Substitutions in an antibody Fv directed at a DUF306 domain-containing protein

The target is a DUF306 domain-containing protein from Pseudomonadaceae: MARGKTSSRCARLALVALALTLTACTSTSPPPRELAGRYELVGVVEMGSQLLLHEQGTFEAVLYYGSLDIQGRGRWAMVDGQIELSERGLRAFFDGMRLVPSGNCLLVDMDTSTGCYRRR

The starting Fv, with VH and VL each numbered sequentially, is: VH: QVQLVQSGAEVKKPGASVKVSCKASGYDFLDHRMNWMRQAPGQGLEWMGWINPLIRATKYADKFQGRVTFTLDTSISTAYMELSRLRSDDTAVYYCARDNDDGPRTIAYWGQGTLVTVSS VL: DVVMTQSPLSLPVTLGQPASISCRSSQSLVASTGNTYLHWYLQKPGQSPQLLIYKASNRFSGVPDRFSGSGSGTDFTLKISRVEAEDVGVYYCMQGVQTPFTFGQGTKLEIK

This is the structural model for those sequences.
């Protein structure tokens, strides 16, 4: 029984319209509820950010750089134990990058340094 | 289909300035950093810095700080590198290069290069 | 600055034979995220550099599978399983762990 499973990113599943009999080999799963929540970026000079991960697999983010406020939204998913953000408009910072859960942080490699999104 | 097309070769005298253009196509210009490198004849590669087109932030290698300026014209998807107070050891091929889709720390797509010769 | 040291600097190879190029960094190229920011480029004669391997072991799109990268921390290797004529050129490693980004001196691969 494929209870709770969402559509998979498996190439085979995406090519075949197996609507109701999704295979267990698919890697598509709901985002972990324990990682959903609100995070604040620390450890990056001259930059601030807030990240909200929704249980439904969407996210909202704001980045502050100098006098600029940049906002974006998109979807998040777990890939190989890491959070992958997909978003247009914030690509210059996230650009397909992953957030790595490590202790109290979701670690991220930014332009100039590694930051920590810390749970609020 | 990412393509970076640079301006033609230049011959300059010591003390002059040069401005090299790099026209981008095949992607959203604001989504990726533009790096600049140079290569003296018969020598290795040297990173000069990058510009983030979304926020206009720049990072210059210390060696070039004060002599190099990166600018953009986003209406024509073009980046510029200007190097002032040229010396004979600035003779090199200058490259623009865009980062990879996996983030800003992987340089992936290179322009064809622009030879700048500094001599009397 | 991170110093990148390649060896050998000159690599004559017989067609169809394997080749191996070493790159060593003055400090770890592993970021706190676990990403290893070591990349390999080939500059063919008269051409711009082209990306071969990124983040130590990932082949860039369109790069033949005879190219592979390995290594950890400060010690990295690019291997070519069977050298072909179009593999001639200068190979560079590059680190992207911190600015300024820095390149090795280059390894010139030639067919002997």
């Amino acid at each position: 029984m494929a209870r709770g499973k969402t559509s998979s990113r498996c190439a085979r599943l995406a090519l075949v319209a197996l609507a109701l009999t999704l295979t267990a080999c698919t890697s598509t799963s709901p985002p972990p509820r324990e990682l959903a929540g609100r995070y604040e970026l620390v450890g990056v000079v001259e930059m601030g950010s807030q990240l909200l991960l929704h249980e439904q697999g969407t996210f909202e983010a704001v980045l502050y750089y100098g006098s600029l406020d940049i906002q974006g939204r998109g979807r998040w998913a777990m890939v190989d134990g890491q959070i992958e953000l997909s978003e247009r408009g914030l690509r210059a910072f996230f650009d397909g990058m992953r957030l790595v859960p490590s202790g109290n942080c979701l670690l991220v490699d930014m332009d100039t340094s590694t930051g920590c999104y810390r749970r609020r | 289909q990412v393509q970076l097309v640079q301006s033609g070769a230049e011959v300059k005298k010591p003390g002059a300035s040069v401005k090299v253009s790099c026209k981008a196509s095949g992607y959203d210009f604001l989504d990726h950093r533009m790096n600049w490198m140079r290569q003296a004849p018969g020598q290795g590669l040297e990173w000069m810095g990058w510009i983030n087109p979304l926020i206009r932030a720049t990072k210059y290698a210390d060696k070039f700080q004060g002599r190099v300026t990166f600018t953009l014209d986003t209406s024509i998807s073009t980046a510029y590198m200007e190097l002032s107070r040229l010396r004979s050891d600035d003779t090199a091929v200058y490259y623009c290069a865009r980062d990879n889709d996996d983030g800003p720390r992987t340089i992936a797509y290179w322009g064809q290069g622009t030879l700048v010769t500094v001599s009397s | 600055d991170v110093v990148m040291t390649q060896s050998p600097l000159s690599l004559p190879v017989t067609l169809g034979q394997p080749a191996s190029i070493s790159c060593r960094s003055s400090q770890s190229l592993v970021a706190s995220t676990g990403n290893t920011y070591l990349h390999w480029y080939l500059q063919k004669p008269g051409q711009s550099p082209q990306l071969l391997i990124y983040k130590a072991s990932n082949r860039f799109s369109g790069v033949p599978d005879r190219f592979s990268g390995s290594g950890s921390g400060t010690d990295f290797t690019l291997k070519i399983s069977r050298v072909e004529a179009e593999d001639v050129g200068v190979y560079y490693c590059m680190q992207g762990v911190q600015t300024p980004f820095t390149f090795g001196q280059g390894t010139k691969l030639e067919i002997k």

Nothing here is measured; all structures and outcomes are computational predictions.

The first mutant combines VH D102N with VL A31Y and T33S, and the predicted consequence for complex formation is a loss. In the starting design, VL T33 rests against target V100, L107, V108 and D109 and hydrogen-bonds to D109, while the other two residues only graze the target. The mutant cannot be placed reliably, and no single substitution can be blamed. The starting design remains the incumbent, the best design so far.

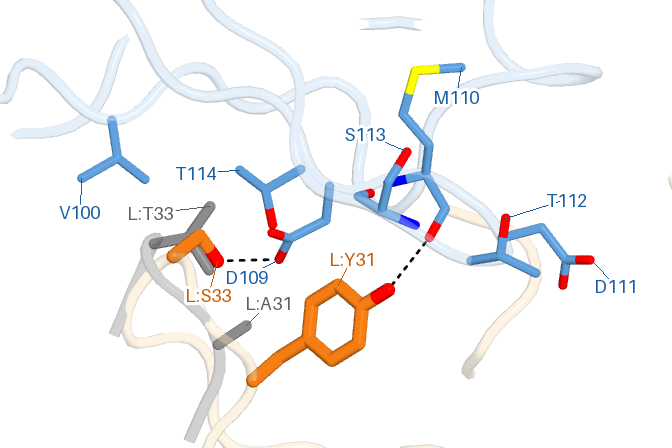
VL T33S and A31Y near target V100 and D109 to T114, with old side chains gray, new ones orange and target residues blue. Dashes in these pictures mark polar contacts in a single prediction; the text goes by what most predictions agree on, which may be fewer bonds.

The variant with VH D28N, D31I and D102N is predicted to be a stronger binder and becomes the incumbent. VH I31 keeps its packing against target R91 and adds a backbone hydrogen bond, VH N102 bonds backbone to backbone with target G96, and position 28 makes no lasting contact either way. VH D99 gains a salt bridge and VH N100 a backbone bond to target R91, while the VH R105 backbone reaches target D95. Removing three negative charges may ease the approach to an aspartate-rich surface, but their contributions cannot be separated.

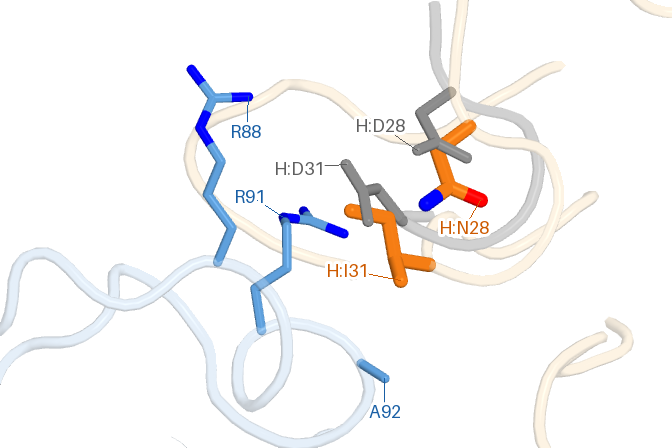
VH D31I and D28N with target R88, R91 and A92.

As a result of VL A31Y alone, much predicted affinity is lost. The alanine just brushes target D109, whereas tyrosine yields no dependable complex, suggesting that a ring is hard to accommodate here.

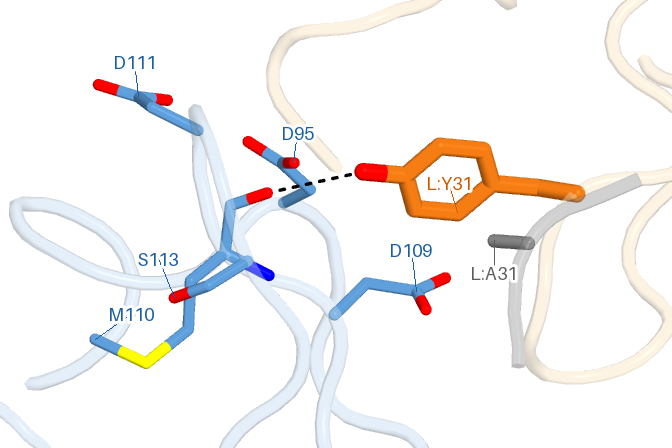
VL A31Y with target D95, D109 and S113.

Carrying VH W50Y with VL T33L and N35R, the Fv forms a far weaker modelled interaction than the incumbent. VH W50 had covered target D111 and T112, and both VL residues had hydrogen-bonded to target D109. Any of these changes could matter, and the mutant's position is too uncertain to distinguish them.

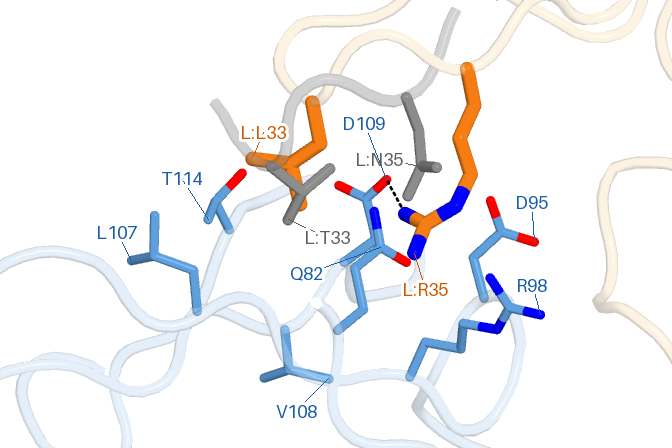
VL T33L and N35R with target R98, L107 and D109.

For VL T99Y, the computed effect on complex formation is a large loss. The threonine has no persistent target contact and the mutant no reliable binding mode, so the contacts leave this unexplained.

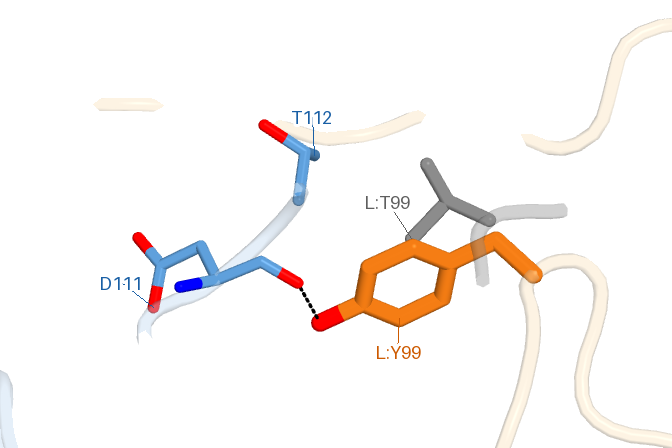
VL T99Y with target D111 and T112.

The VH I55F variant is predicted to be a much weaker binder than the incumbent. Isoleucine lies against target Y65 and F93, but with phenylalanine the complex is poorly defined. Both side chains are hydrophobic, so shape is the likelier difficulty.

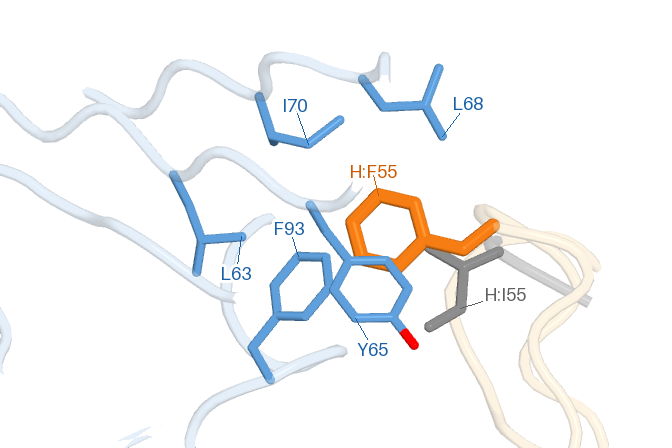
VH I55F with target Y65, L68, I70 and F93.

With VH D101W, predicted affinity is lost. The bond to target R91 survives, as it uses the binder's backbone, but VH P104 no longer rests on target D111. The bulky indole may shift CDR-H3.

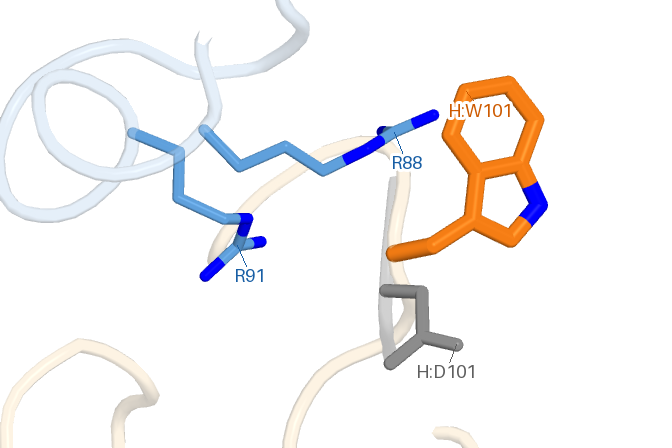
VH D101W with target R88 and R91.

Carrying VH R105N, the Fv is expected to interact far more weakly than the incumbent. The arginine packs against target D95, bonds to it through its own backbone, and hydrogen-bonds to the backbone of target M110 and S113. The mutant finds no convincing position, plausibly because asparagine lacks both the reach and the positive charge suited to this acidic region.

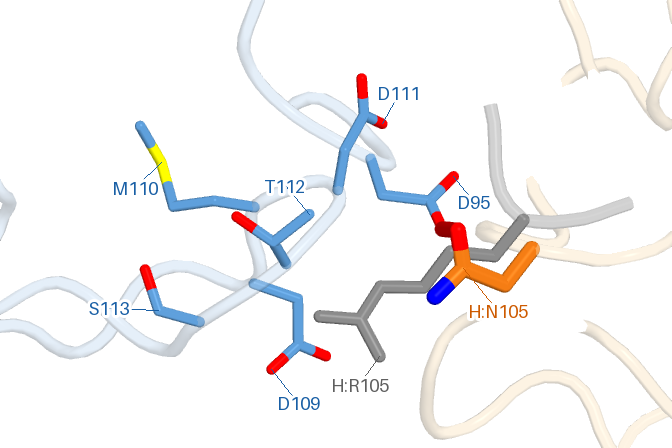
VH R105N with target D95, M110 and S113.

For VH R33H and D101L together with VL T99Y, the predicted consequence is a loss of binding. VH H33 retains arginine's bond to the target A92 backbone and its packing on D111, but not the salt bridge. VH L101 keeps the backbone bond to target R91, VL Y99 now meets target T112, and VL K55 pairs with target D95. The new contacts apparently do not compensate, though the cost cannot be assigned to one substitution.

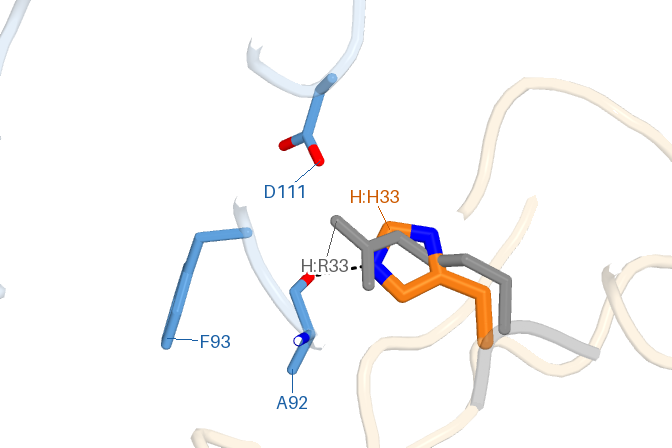
VH R33H with target A92, F93 and D111.

The VL S32R variant is a stronger predicted binder than the incumbent and replaces it. Serine touches only target T114, whereas arginine also reaches L107, probably because its long aliphatic stem can lie against a nonpolar side chain. VH R105 gains a bond to the target D111 backbone and, along with VL T99, contacts target T112, while VH R33 loses its packing on D111.

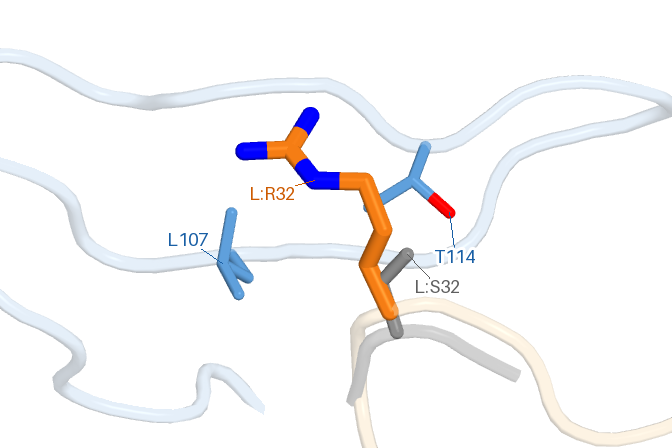
VL S32R with target L107 and T114.

As a result of VL T33L, computed affinity falls sharply. Threonine both packs against target V100, L107 and V108 and hydrogen-bonds to D109; leucine gives no trustworthy complex. The site seems to need a compact side chain with both a methyl and a hydroxyl, which would also fit the earlier serine-containing mutant.

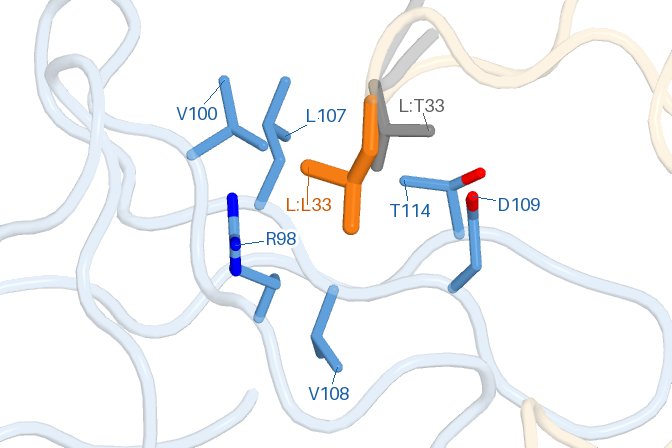
VL T33L laid onto the earlier design's pose, with target V100, L107, V108 and D109.

Carrying VH R33H as its only new substitution, the Fv forms a stronger modelled interaction and becomes the incumbent. Arginine's salt bridge to target D111 and bond to the A92 backbone give way to a histidine that hydrogen-bonds to D111 and packs against it. The recently gained contacts of VH R105 and VL T99 disappear. A close fit to D111 may therefore matter more here than a full positive charge.

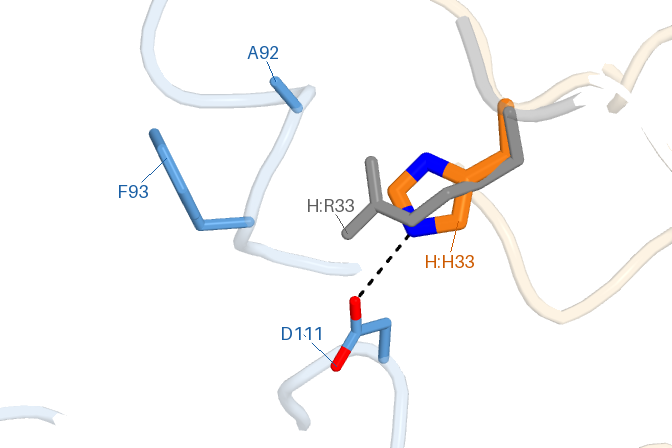
VH R33H beside target A92, F93 and D111.

For VL T99Y in this new background, the predicted effect on complex formation is a large loss. Threonine only skims target T112, while tyrosine packs against D111 and bonds to its backbone. Although VH H33 gains a bond to target A92, VH N52 and L54 lose that residue and VH W50 loses target T112. The ring appears to make its contacts at the expense of CDR-H2.

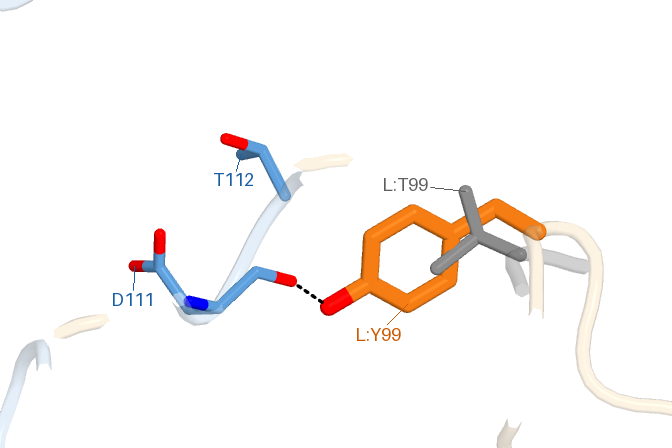
VL T99Y beside target D111 and T112.

The VH I55F variant of this incumbent is predicted to be a weaker binder. Phenylalanine keeps isoleucine's contacts with target Y65, L68, I70 and F93 and adds M47. VH H33 now touches target A92, but VH N52 and L54 again part from it, suggesting that the larger side chain displaces its own loop.

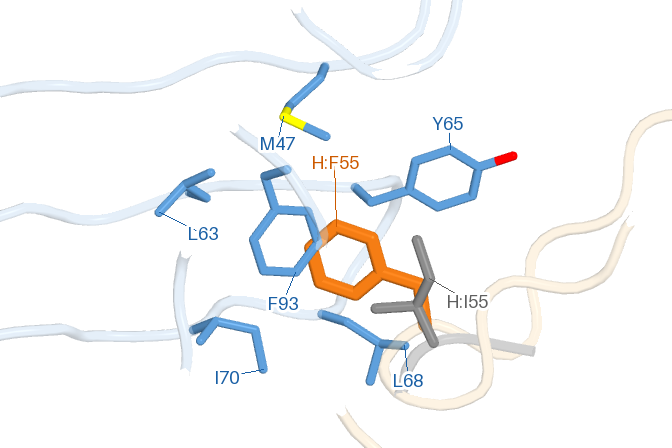
VH I55F with target M47, Y65, L68, I70 and F93.

As a result of VL A31G, R32S and N35R, much predicted affinity is lost. Glycine, like alanine, hardly reaches the target, and serine trades contact with target L107 for hydrogen bonds to D109 and T114. At VL 35, a hydrogen bond to target D109 is replaced by an arginine pressed against target R98. Charge repulsion is a plausible cause, although N35R is not tested alone.

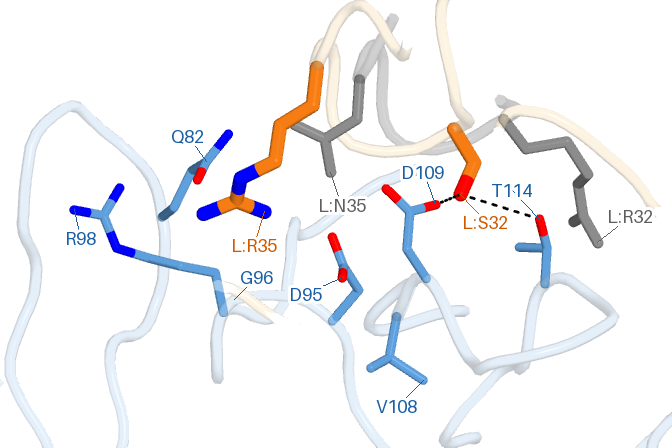
VL R32S and N35R with target R98, D109 and T114.

Carrying VL A31Y in the present background, the Fv forms a far weaker computed interaction than the incumbent. Alanine lies at the edge of contact with target D109 and T114; tyrosine packs against D109 and S113, and VH R105 switches from the backbone of target S113 to that of D111. This again suggests crowding.

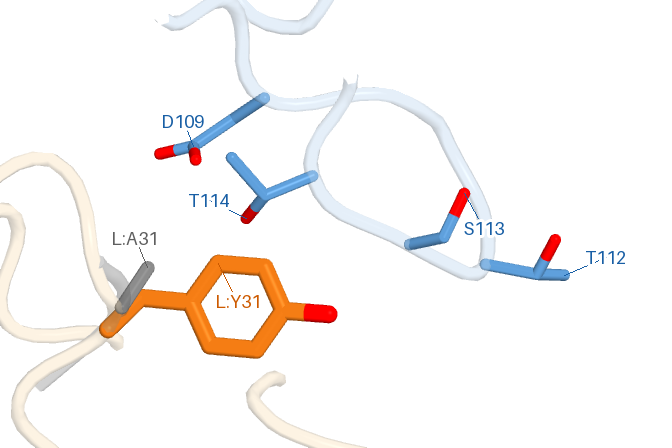
VL A31Y with target D109, S113 and T114.

For VH N52D, the predicted consequence for complex formation is a loss. Asparagine donates a hydrogen bond to the target A92 backbone, which a charged aspartate side chain cannot do. The new charge also sits near target D111, probably repelling it, and VH L54 loses contact with A92.

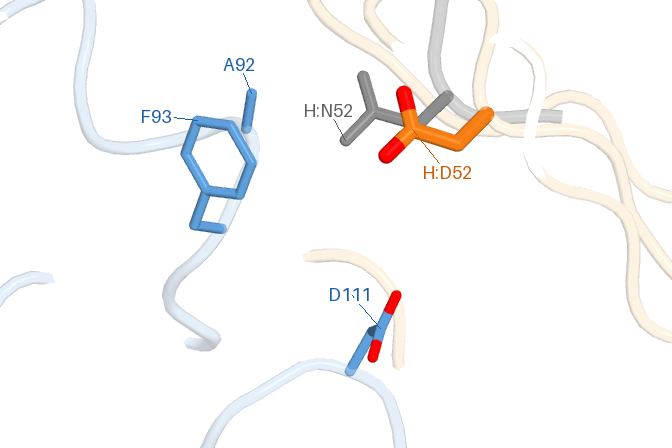
VH N52D with target A92, F93 and D111.

The best design overall carries VH D28N, D31I, R33H and D102N with VL S32R, and is predicted to bind far better than the starting Fv, through a confidently modelled interface: VH: QVQLVQSGAEVKKPGASVKVSCKASGYNFLIHHMNWMRQAPGQGLEWMGWINPLIRATKYADKFQGRVTFTLDTSISTAYMELSRLRSDDTAVYYCARDNDNGPRTIAYWGQGTLVTVSS VL: DVVMTQSPLSLPVTLGQPASISCRSSQSLVARTGNTYLHWYLQKPGQSPQLLIYKASNRFSGVPDRFSGSGSGTDFTLKISRVEAEDVGVYYCMQGVQTPFTFGQGTKLEIK

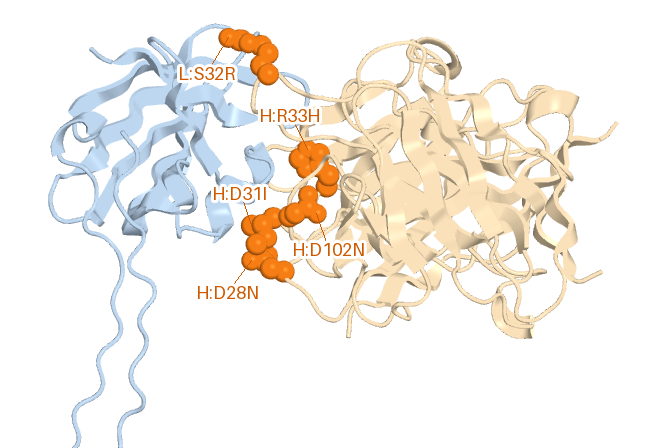
The final complex, with the target pale blue, the Fv pale orange and side chains that differ from the start as orange spheres.

The predictions favor a binder that surrounds target D95, D109 and D111 with hydrogen-bond donors. VL T33, N35 and Y37 serve D109; VH N102 and the long, cationic R105 lie at D95; and VH H33, preferred to arginine, joins the aromatic VH W50 at D111. Target R91 is held by VH I31, H32, the acidic D99 and the CDR-H3 backbone. The hydrophobic patch around target Y65 and F93 favors a branched aliphatic residue at VH 55, and target L107 a long side chain at VL 32.

The predictions disfavor aromatic bulk at VL 31, VL 99, VH 55 and VH 101, even where it adds contacts, and argue for keeping VL T33 and VH R105. They also caution against an acid at VH 52 beside target D111 and, less certainly, a positive charge at VL 35 beside target R98.